The target was a protein from Thermodesulfobacteriota annotated as pancreas/duodenum homeobox protein 1, and the sequence used may represent a single domain of it. The site considered here was made up of helical segments and neighbouring loops, bearing both nonpolar and charged side chains.

Target sequence: MDDQRRQLFSEALLQKLFPPERANQFFEALFGDPEEGAYDIFLVYRWFDEERGLIRLDFELRQRPGRCLACHLTYGLPEVFARHPVINVSGLVEKLNRQLDGLRITGWRLGPTEELGPATHAVPLWLEVTEV

The starting design was an 85-residue helical minibinder: NNRLSSAEAREAIRILKEIRREVRKELKEELELYVFLMDKHRKSKSKEEKEFLEEMMKEVEKEIQALMMMISKIFMAIERARRML

Every structure and every judgement of binding described here came from computation rather than experiment. The starting design could not be placed on the target with confidence, and each new design was made by changing the best design so far.

Predicted binding by the L31V+M69H design trailed that of the starting design. The changes shortened a nonpolar side chain on the binder's first helix and put a polar ring on its second. Neither design had a reliable pose, so contacts could not explain the difference.

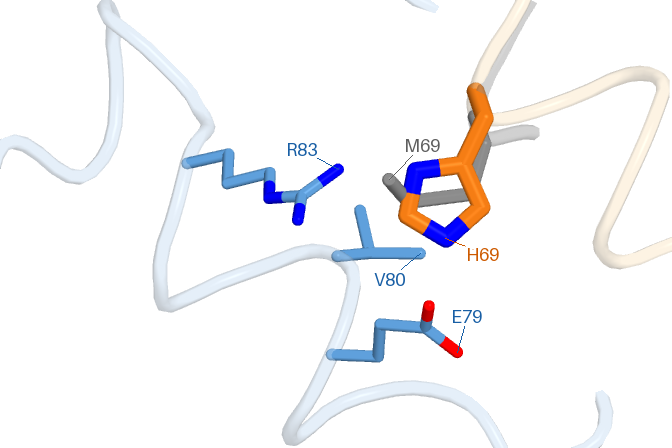
M69H is shown with target Glu79, Val80 and Arg83, the old side chain in gray, the new in orange and target residues in blue. The close-ups each come from a single predicted structure, whose polar contacts are dashed; the discussion ignores those that don't recur across predictions.

The R24N+M69L design lost affinity in the predictions. A long, charged side chain on the first helix became a short amide, and a methionine on the second became leucine. The binder's placement remained uncertain, and neither change could be singled out.

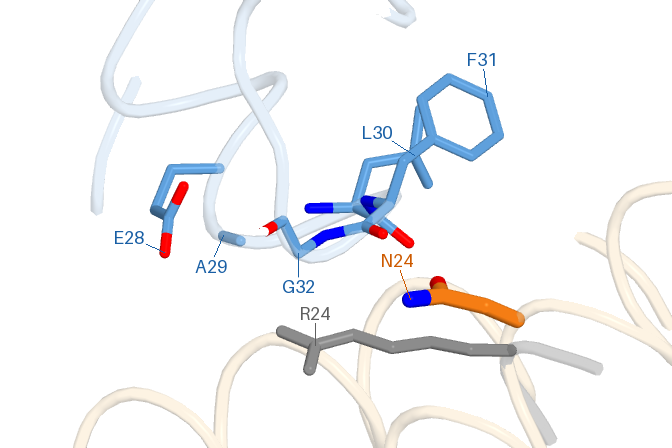
R24N is shown beside target residues Glu28 to Gly32.

The complex with the M68L+M76I design was predicted to be less tight than the starting one. Two flexible methionines on the second helix gave way to branched side chains, without yielding a pose that could be interpreted.

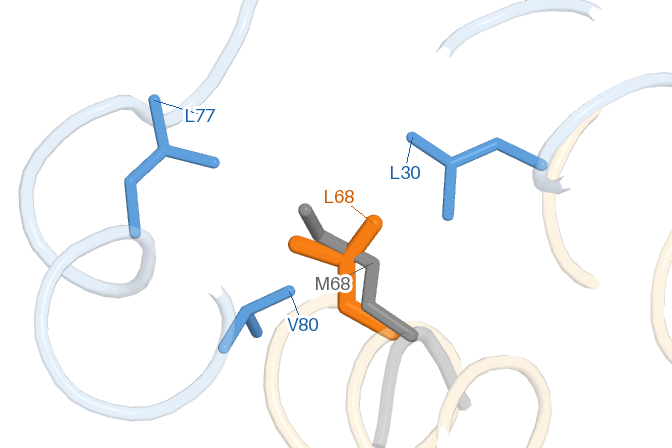
M68L is shown with target Leu30, Leu77 and Val80.

The computed effect of L31H+M38L was to weaken binding. Both changes lay on the first helix, and again there were no dependable contacts to account for the result. The starting design was retained.

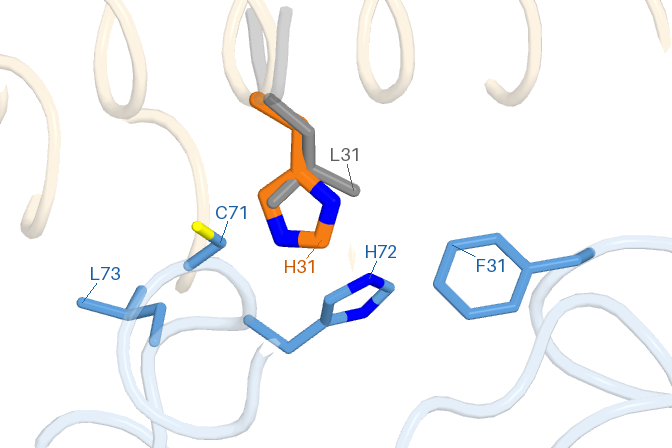
L31H is shown with target Phe31, Cys71, His72 and Leu73.

Set against the starting design, L31R+F52E+S72A outperformed it in predicted binding and was carried forward. A well-defined pose now emerged, in which binder Arg31 lay against target Phe31, formed a salt bridge with target Glu36 and hydrogen-bonded to target His72. Arginine plausibly suited this spot because its long stem can cover an aromatic ring while its charged tip reaches an acid. On the second helix, Ala72 only grazed target His84, and Glu52 made no lasting contact. Arg31 offered the most obvious explanation, although the three changes were not separated.

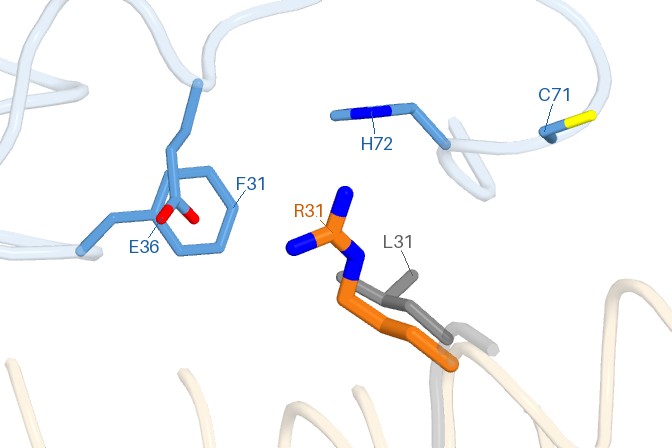
L31R is shown with target Phe31, Glu36, Cys71 and His72.

Modelled binding by the R24V+F75T design fell far behind that of the best design so far. Binder Arg24 had hydrogen-bonded to the backbone of target Ala29 and Leu30 and rested on target Phe31, while binder Phe75, on the second helix, had covered target Ala29, Pro85 and Val86. A valine side chain cannot donate hydrogen bonds, and threonine offers much less nonpolar surface than phenylalanine. Either loss could explain why the pose became uncertain.

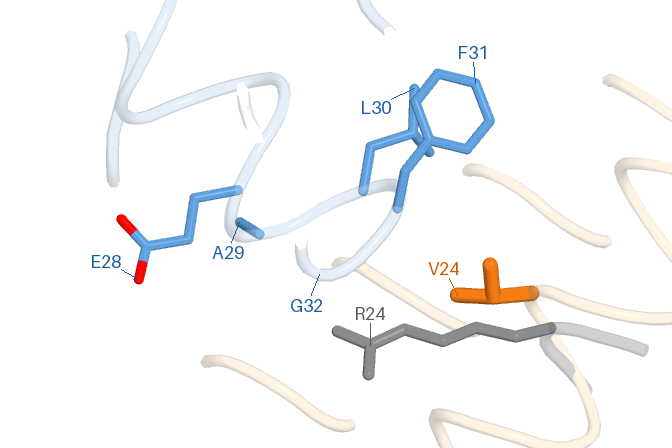
R24V is shown beside target residues Glu28 to Gly32.

The M69L+F75Y design gained predicted affinity and became the best design so far. Binder Leu69 lay against target Val80 and Arg83, as methionine had, and Tyr75 kept the ring's contacts with target Ala29, Pro85 and Val86. Because the partners were unchanged, the contacts did not explain the gain, although both changes preserved the bulk that these patches seemed to accommodate.

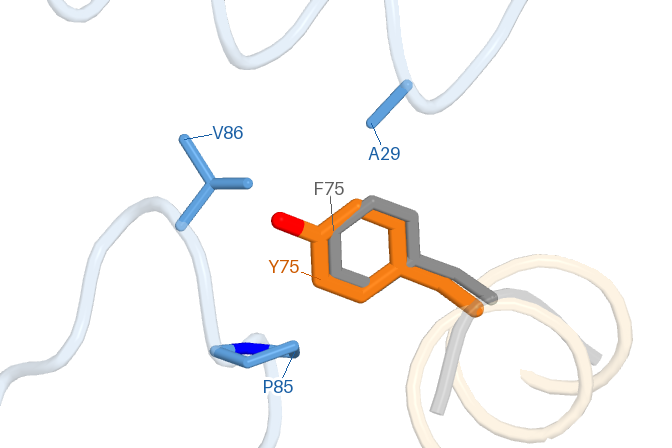
F75Y is shown with target Ala29, Pro85 and Val86.

The complex with the R24N+M38W design was predicted to be far less tight than that with the best design so far. Binder Arg24 had reached the backbone of target Glu28, Ala29 and Leu30, and binder Met38 had touched target Ala70 and Cys71. No reliable pose survived the changes. Asparagine was probably too short to replace arginine's hydrogen bonds, but this design alone could not distinguish that loss from an effect of the bulky tryptophan.

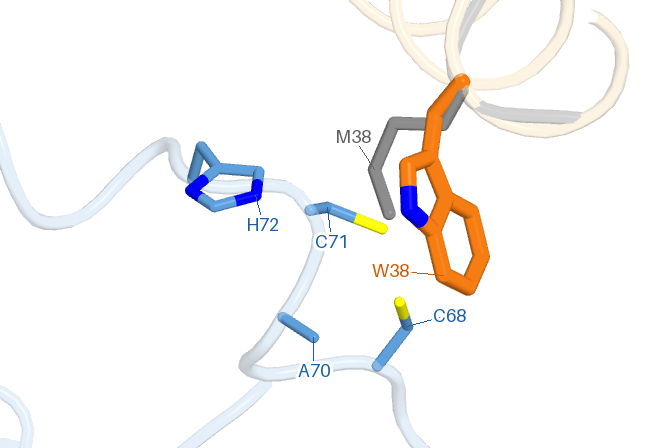
M38W is shown with target Cys68, Ala70, Cys71 and His72, with the variant laid onto the earlier design's pose.

What V35L+E61D did to predicted binding was weaken it. On the first helix, Leu35 met target Cys71 just as valine had. On the second, Asp61 brushed target Leu73 and Gly76, where glutamate had brushed only Leu73. Elsewhere, binder Gln65 lost its hydrogen bond to the backbone of target Gly76, suggesting that even conservative changes could disturb a nearby polar contact.

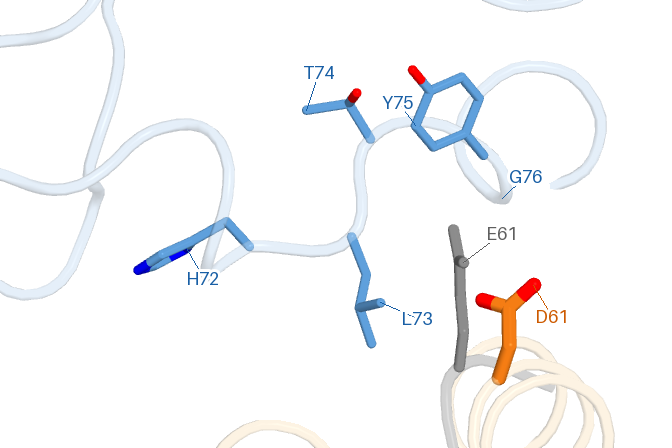
E61D is shown beside target residues His72 to Gly76.

Compared with the best design so far, L69A+I71E underperformed in computed binding. Binder Ala69 no longer reached target Val80 and Arg83. Binder Glu71, also on the second helix, kept isoleucine's contact with target Leu30, added target Ala29 and hydrogen-bonded to target His84. On the first helix, Arg24 lost its bond to the target Leu30 backbone and touched target Gly32, while Lys28 gained packing and a backbone hydrogen bond with target Phe31. The added contacts apparently did not repay the lost leucine packing, the cost of placing a charge against nonpolar residues, or both.

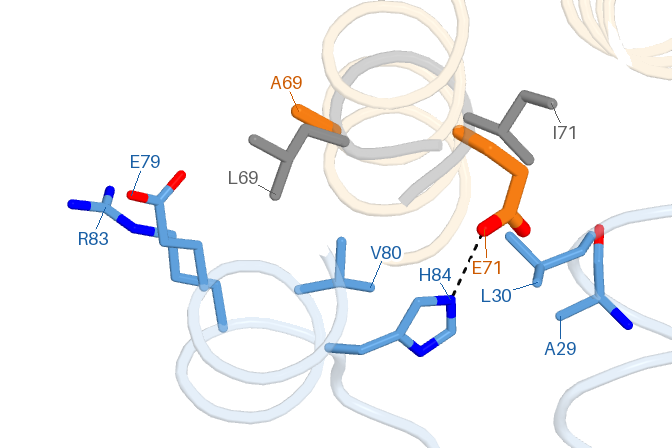
L69A+I71E is shown with target Ala29, Leu30, Glu79, Val80, Arg83 and His84.

Predicted binding by the Y34H+M38W design surpassed that of the best design so far, and both first-helix changes were kept. Whereas Tyr34 had only skimmed target Cys71 and Leu73, His34 hydrogen-bonded to the backbone of target Cys71 and lay against target His72. Trp38 retained methionine's contacts with target Ala70 and Cys71, extended to target Cys68 and hydrogen-bonded to the Ala70 backbone. Both new rings combine a flat surface with a nitrogen able to donate a hydrogen bond, which may suit this accessible stretch of backbone. Their separate contributions were unknown, but the result pointed to R24N as the likelier cause of the loss with R24N+M38W.

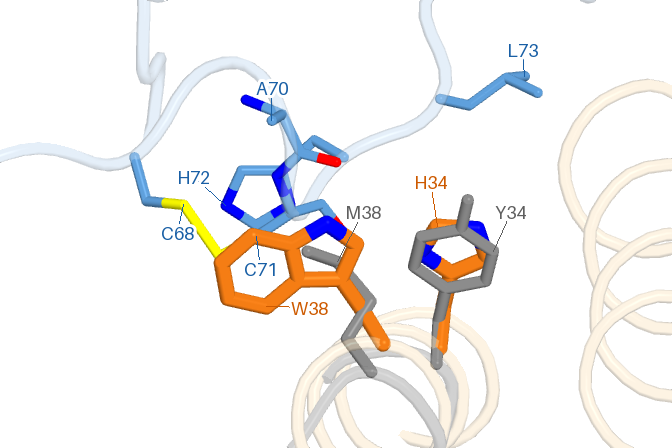
Y34H+M38W is shown with target Cys68, Ala70, Cys71, His72 and Leu73.

The R24N+Q65K design was expected to bind the target far less tightly than the best design so far. It removed both the backbone bonds of binder Arg24 and the amide of Gln65, which had reached from the second helix to hydrogen-bond with target Glu79 and the Gly76 backbone. The pose became uncertain, as it had before when Arg24 was removed, so the lysine's part could not be judged.

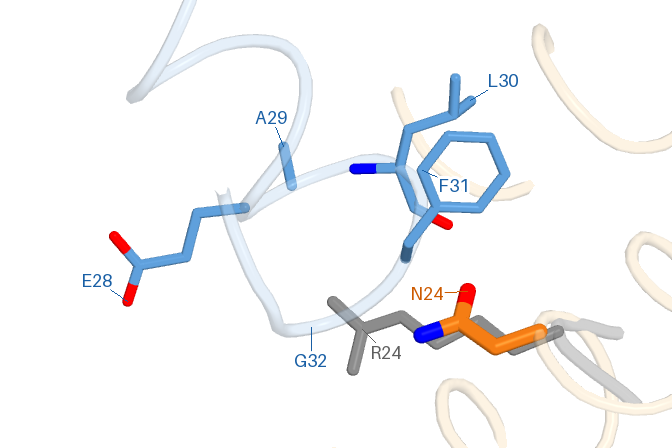
R24N is shown with target Glu28, Ala29, Leu30, Phe31 and Gly32.

The modelled effect of R31W+V35F was weaker binding. Binder Arg31 had engaged target Phe31 and Glu36, and Val35 had lightly touched target Cys71 and His72. The binder now adopted a different pose, with Trp31 against target Thr113, Glu114 and Glu115 and bonded to the Thr113 backbone, and Phe35 among target Trp47, Arg52, Leu54 and Trp126. Removing the salt bridge while adding two large aromatic groups may have favored this other surface, but its new contacts brought no predicted advantage.

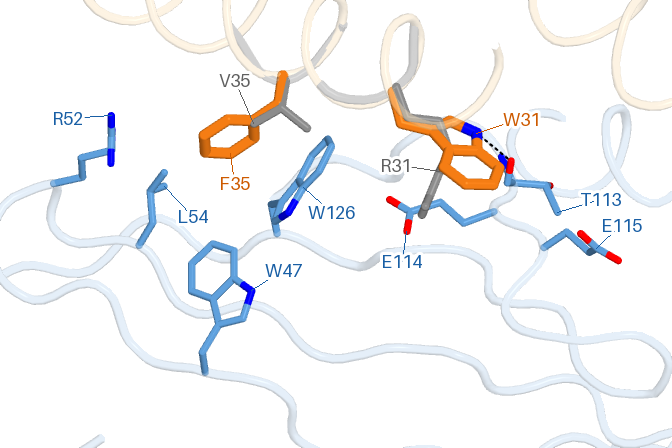
R31W+V35F is shown with target Trp47, Arg52, Leu54, Thr113 to Glu115 and Trp126, with the old binder laid onto the new pose.

Against the best design so far, R24M+V35K+E61V underperformed by a wide margin in predicted binding, and it could not be placed reliably. Methionine is long like arginine but cannot reproduce its hydrogen bonds, which suggested that reach alone was insufficient at binder position 24. However, the design also introduced a charge where Val35 had approached target Cys71 and shortened Glu61, which had rested on target Leu73, so the cause may have been shared.

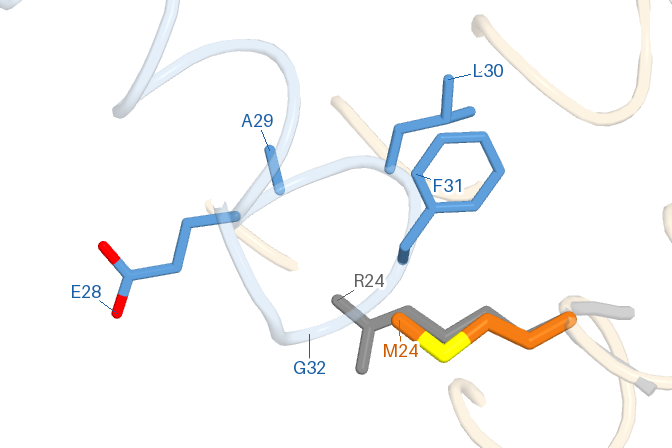
R24M is shown beside target residues Glu28 to Gly32.

Computed binding by the R24L+E61I+L69V design lagged far behind that of the best design so far. Once more, a side chain unable to bond to the target backbone replaced binder Arg24, and no dependable pose remained. Changing binder Glu61 beside target Leu73, and shortening Leu69 where it had spanned target Glu79, Val80 and Arg83, may have added to the loss.

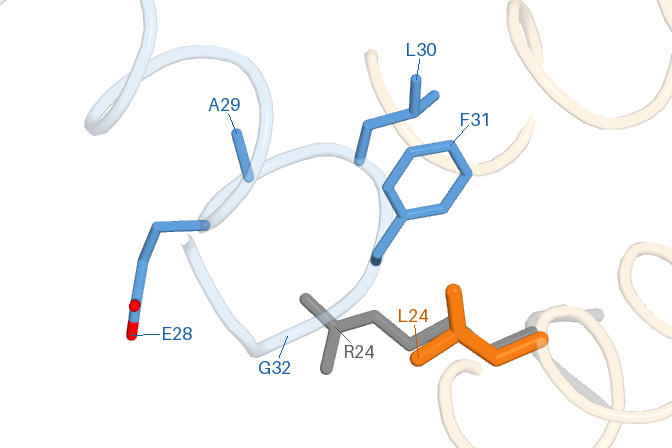
R24L is shown beside target residues Glu28 to Gly32.

The Q65K+M76E design lost predicted affinity. Binder Lys65 formed a salt bridge with target Glu79 but lacked glutamine's hydrogen bond to the target Gly76 backbone. Further along the second helix, Glu76 still touched target Pro85, placing a charge where methionine had offered a nonpolar surface. Either exchange could have outweighed the salt bridge. The survival of a pose with Lys65 also implicated R24N in the larger loss with R24N+Q65K.

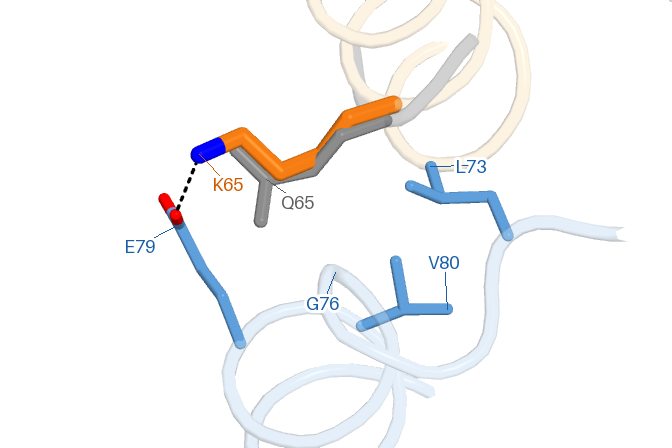
Q65K is shown with target Leu73, Gly76, Glu79 and Val80.

The complex with the R31G+E61S+I71V design was modelled as far less tight than that with the best design so far. Binder Ser61 and Val71 still met target Leu73 and Leu30, respectively, but Gly31 retained neither the packing against target Phe31 nor the salt bridge with target Glu36. Loss of the arginine was the most plausible cause, though it was not isolated, and glycine also tends to destabilize helices.

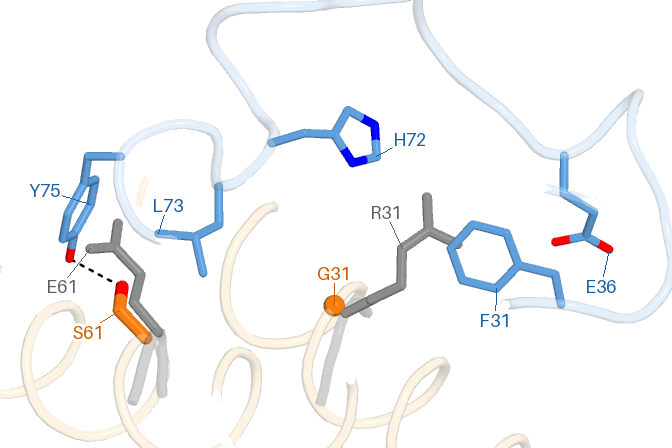
R31G+E61S is shown with target Phe31, Glu36, His72, Leu73 and Tyr75.

The predicted effect of Q65L+Y75I was to weaken binding greatly. Binder Leu65 touched target Gly76 but could not make glutamine's hydrogen bonds to it or to target Glu79. Ile75 stayed on target Ala29 and Pro85 but no longer reached Val86. Binder Arg24 also lost its bond to the target Leu30 backbone while gaining contact with Gly32, and binder Lys28 gained packing and a backbone bond with target Phe31. The same rearrangement had accompanied L69A+I71E, suggesting that changes on the second helix could alter how the first was seated.

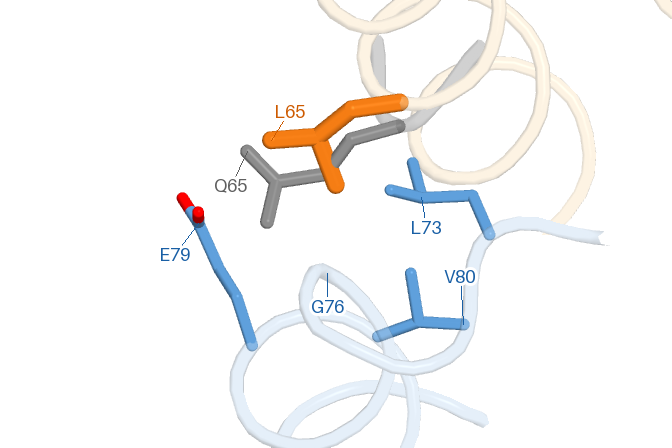
Q65L is shown with target Leu73, Gly76, Glu79 and Val80.

The best design overall was therefore the one that accumulated L31R+F52E+S72A, M69L+F75Y and Y34H+M38W. It was predicted to bind far better than the starting design, and its interface was modelled with confidence.

Final sequence: NNRLSSAEAREAIRILKEIRREVRKELKEERELHVFLWDKHRKSKSKEEKEELEEMMKEVEKEIQALMLMIAKIYMAIERARRML

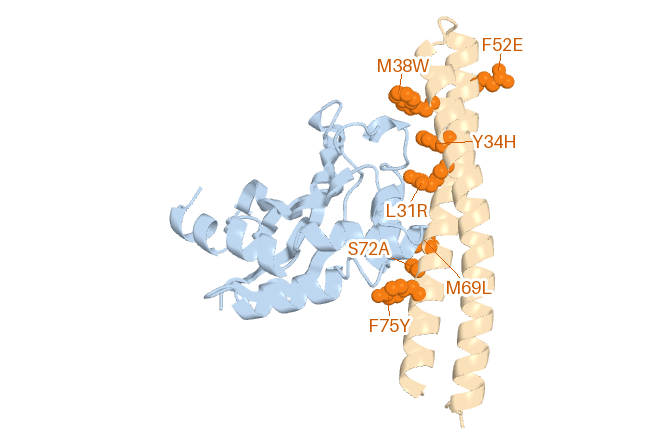
The final complex is shown with the target in pale blue, the binder in pale orange and the side chains that differ from the start as orange spheres.

Taken together, the predictions favored a binder that combined hydrogen bonds to the target's backbone with nonpolar packing. On the first helix, they favored arginine at position 24, bonding to the backbone of target Glu28, Ala29 and Leu30, and arginine at position 31, pairing with target Glu36. Both, along with binder Leu27, lay against target Phe31. Further along, they favored His34 and Trp38 as a pair of rings able to pack and hydrogen-bond along the target stretch from Cys68 to His72.

On the second helix, the predictions favored glutamine at position 65 for target Gly76 and Glu79, leucine at 69 for target Val80 and Arg83, and an aromatic ring at 75 for target Ala29, Pro85 and Val86. The surface was completed by binder Glu61 and Ile64 against target Leu73, Met68 and Ile71 against target Leu30, Ala72 against target His84, and Met76 against target Pro85.

The predictions disfavored designs that replaced either arginine, removed the amide at binder position 65, shrank the side chains at 69 or 75, or placed acids at 71 or 76. Because changes were always made in combination, these preferences remained inferences, the most consistently supported being to keep the binder's Arg24.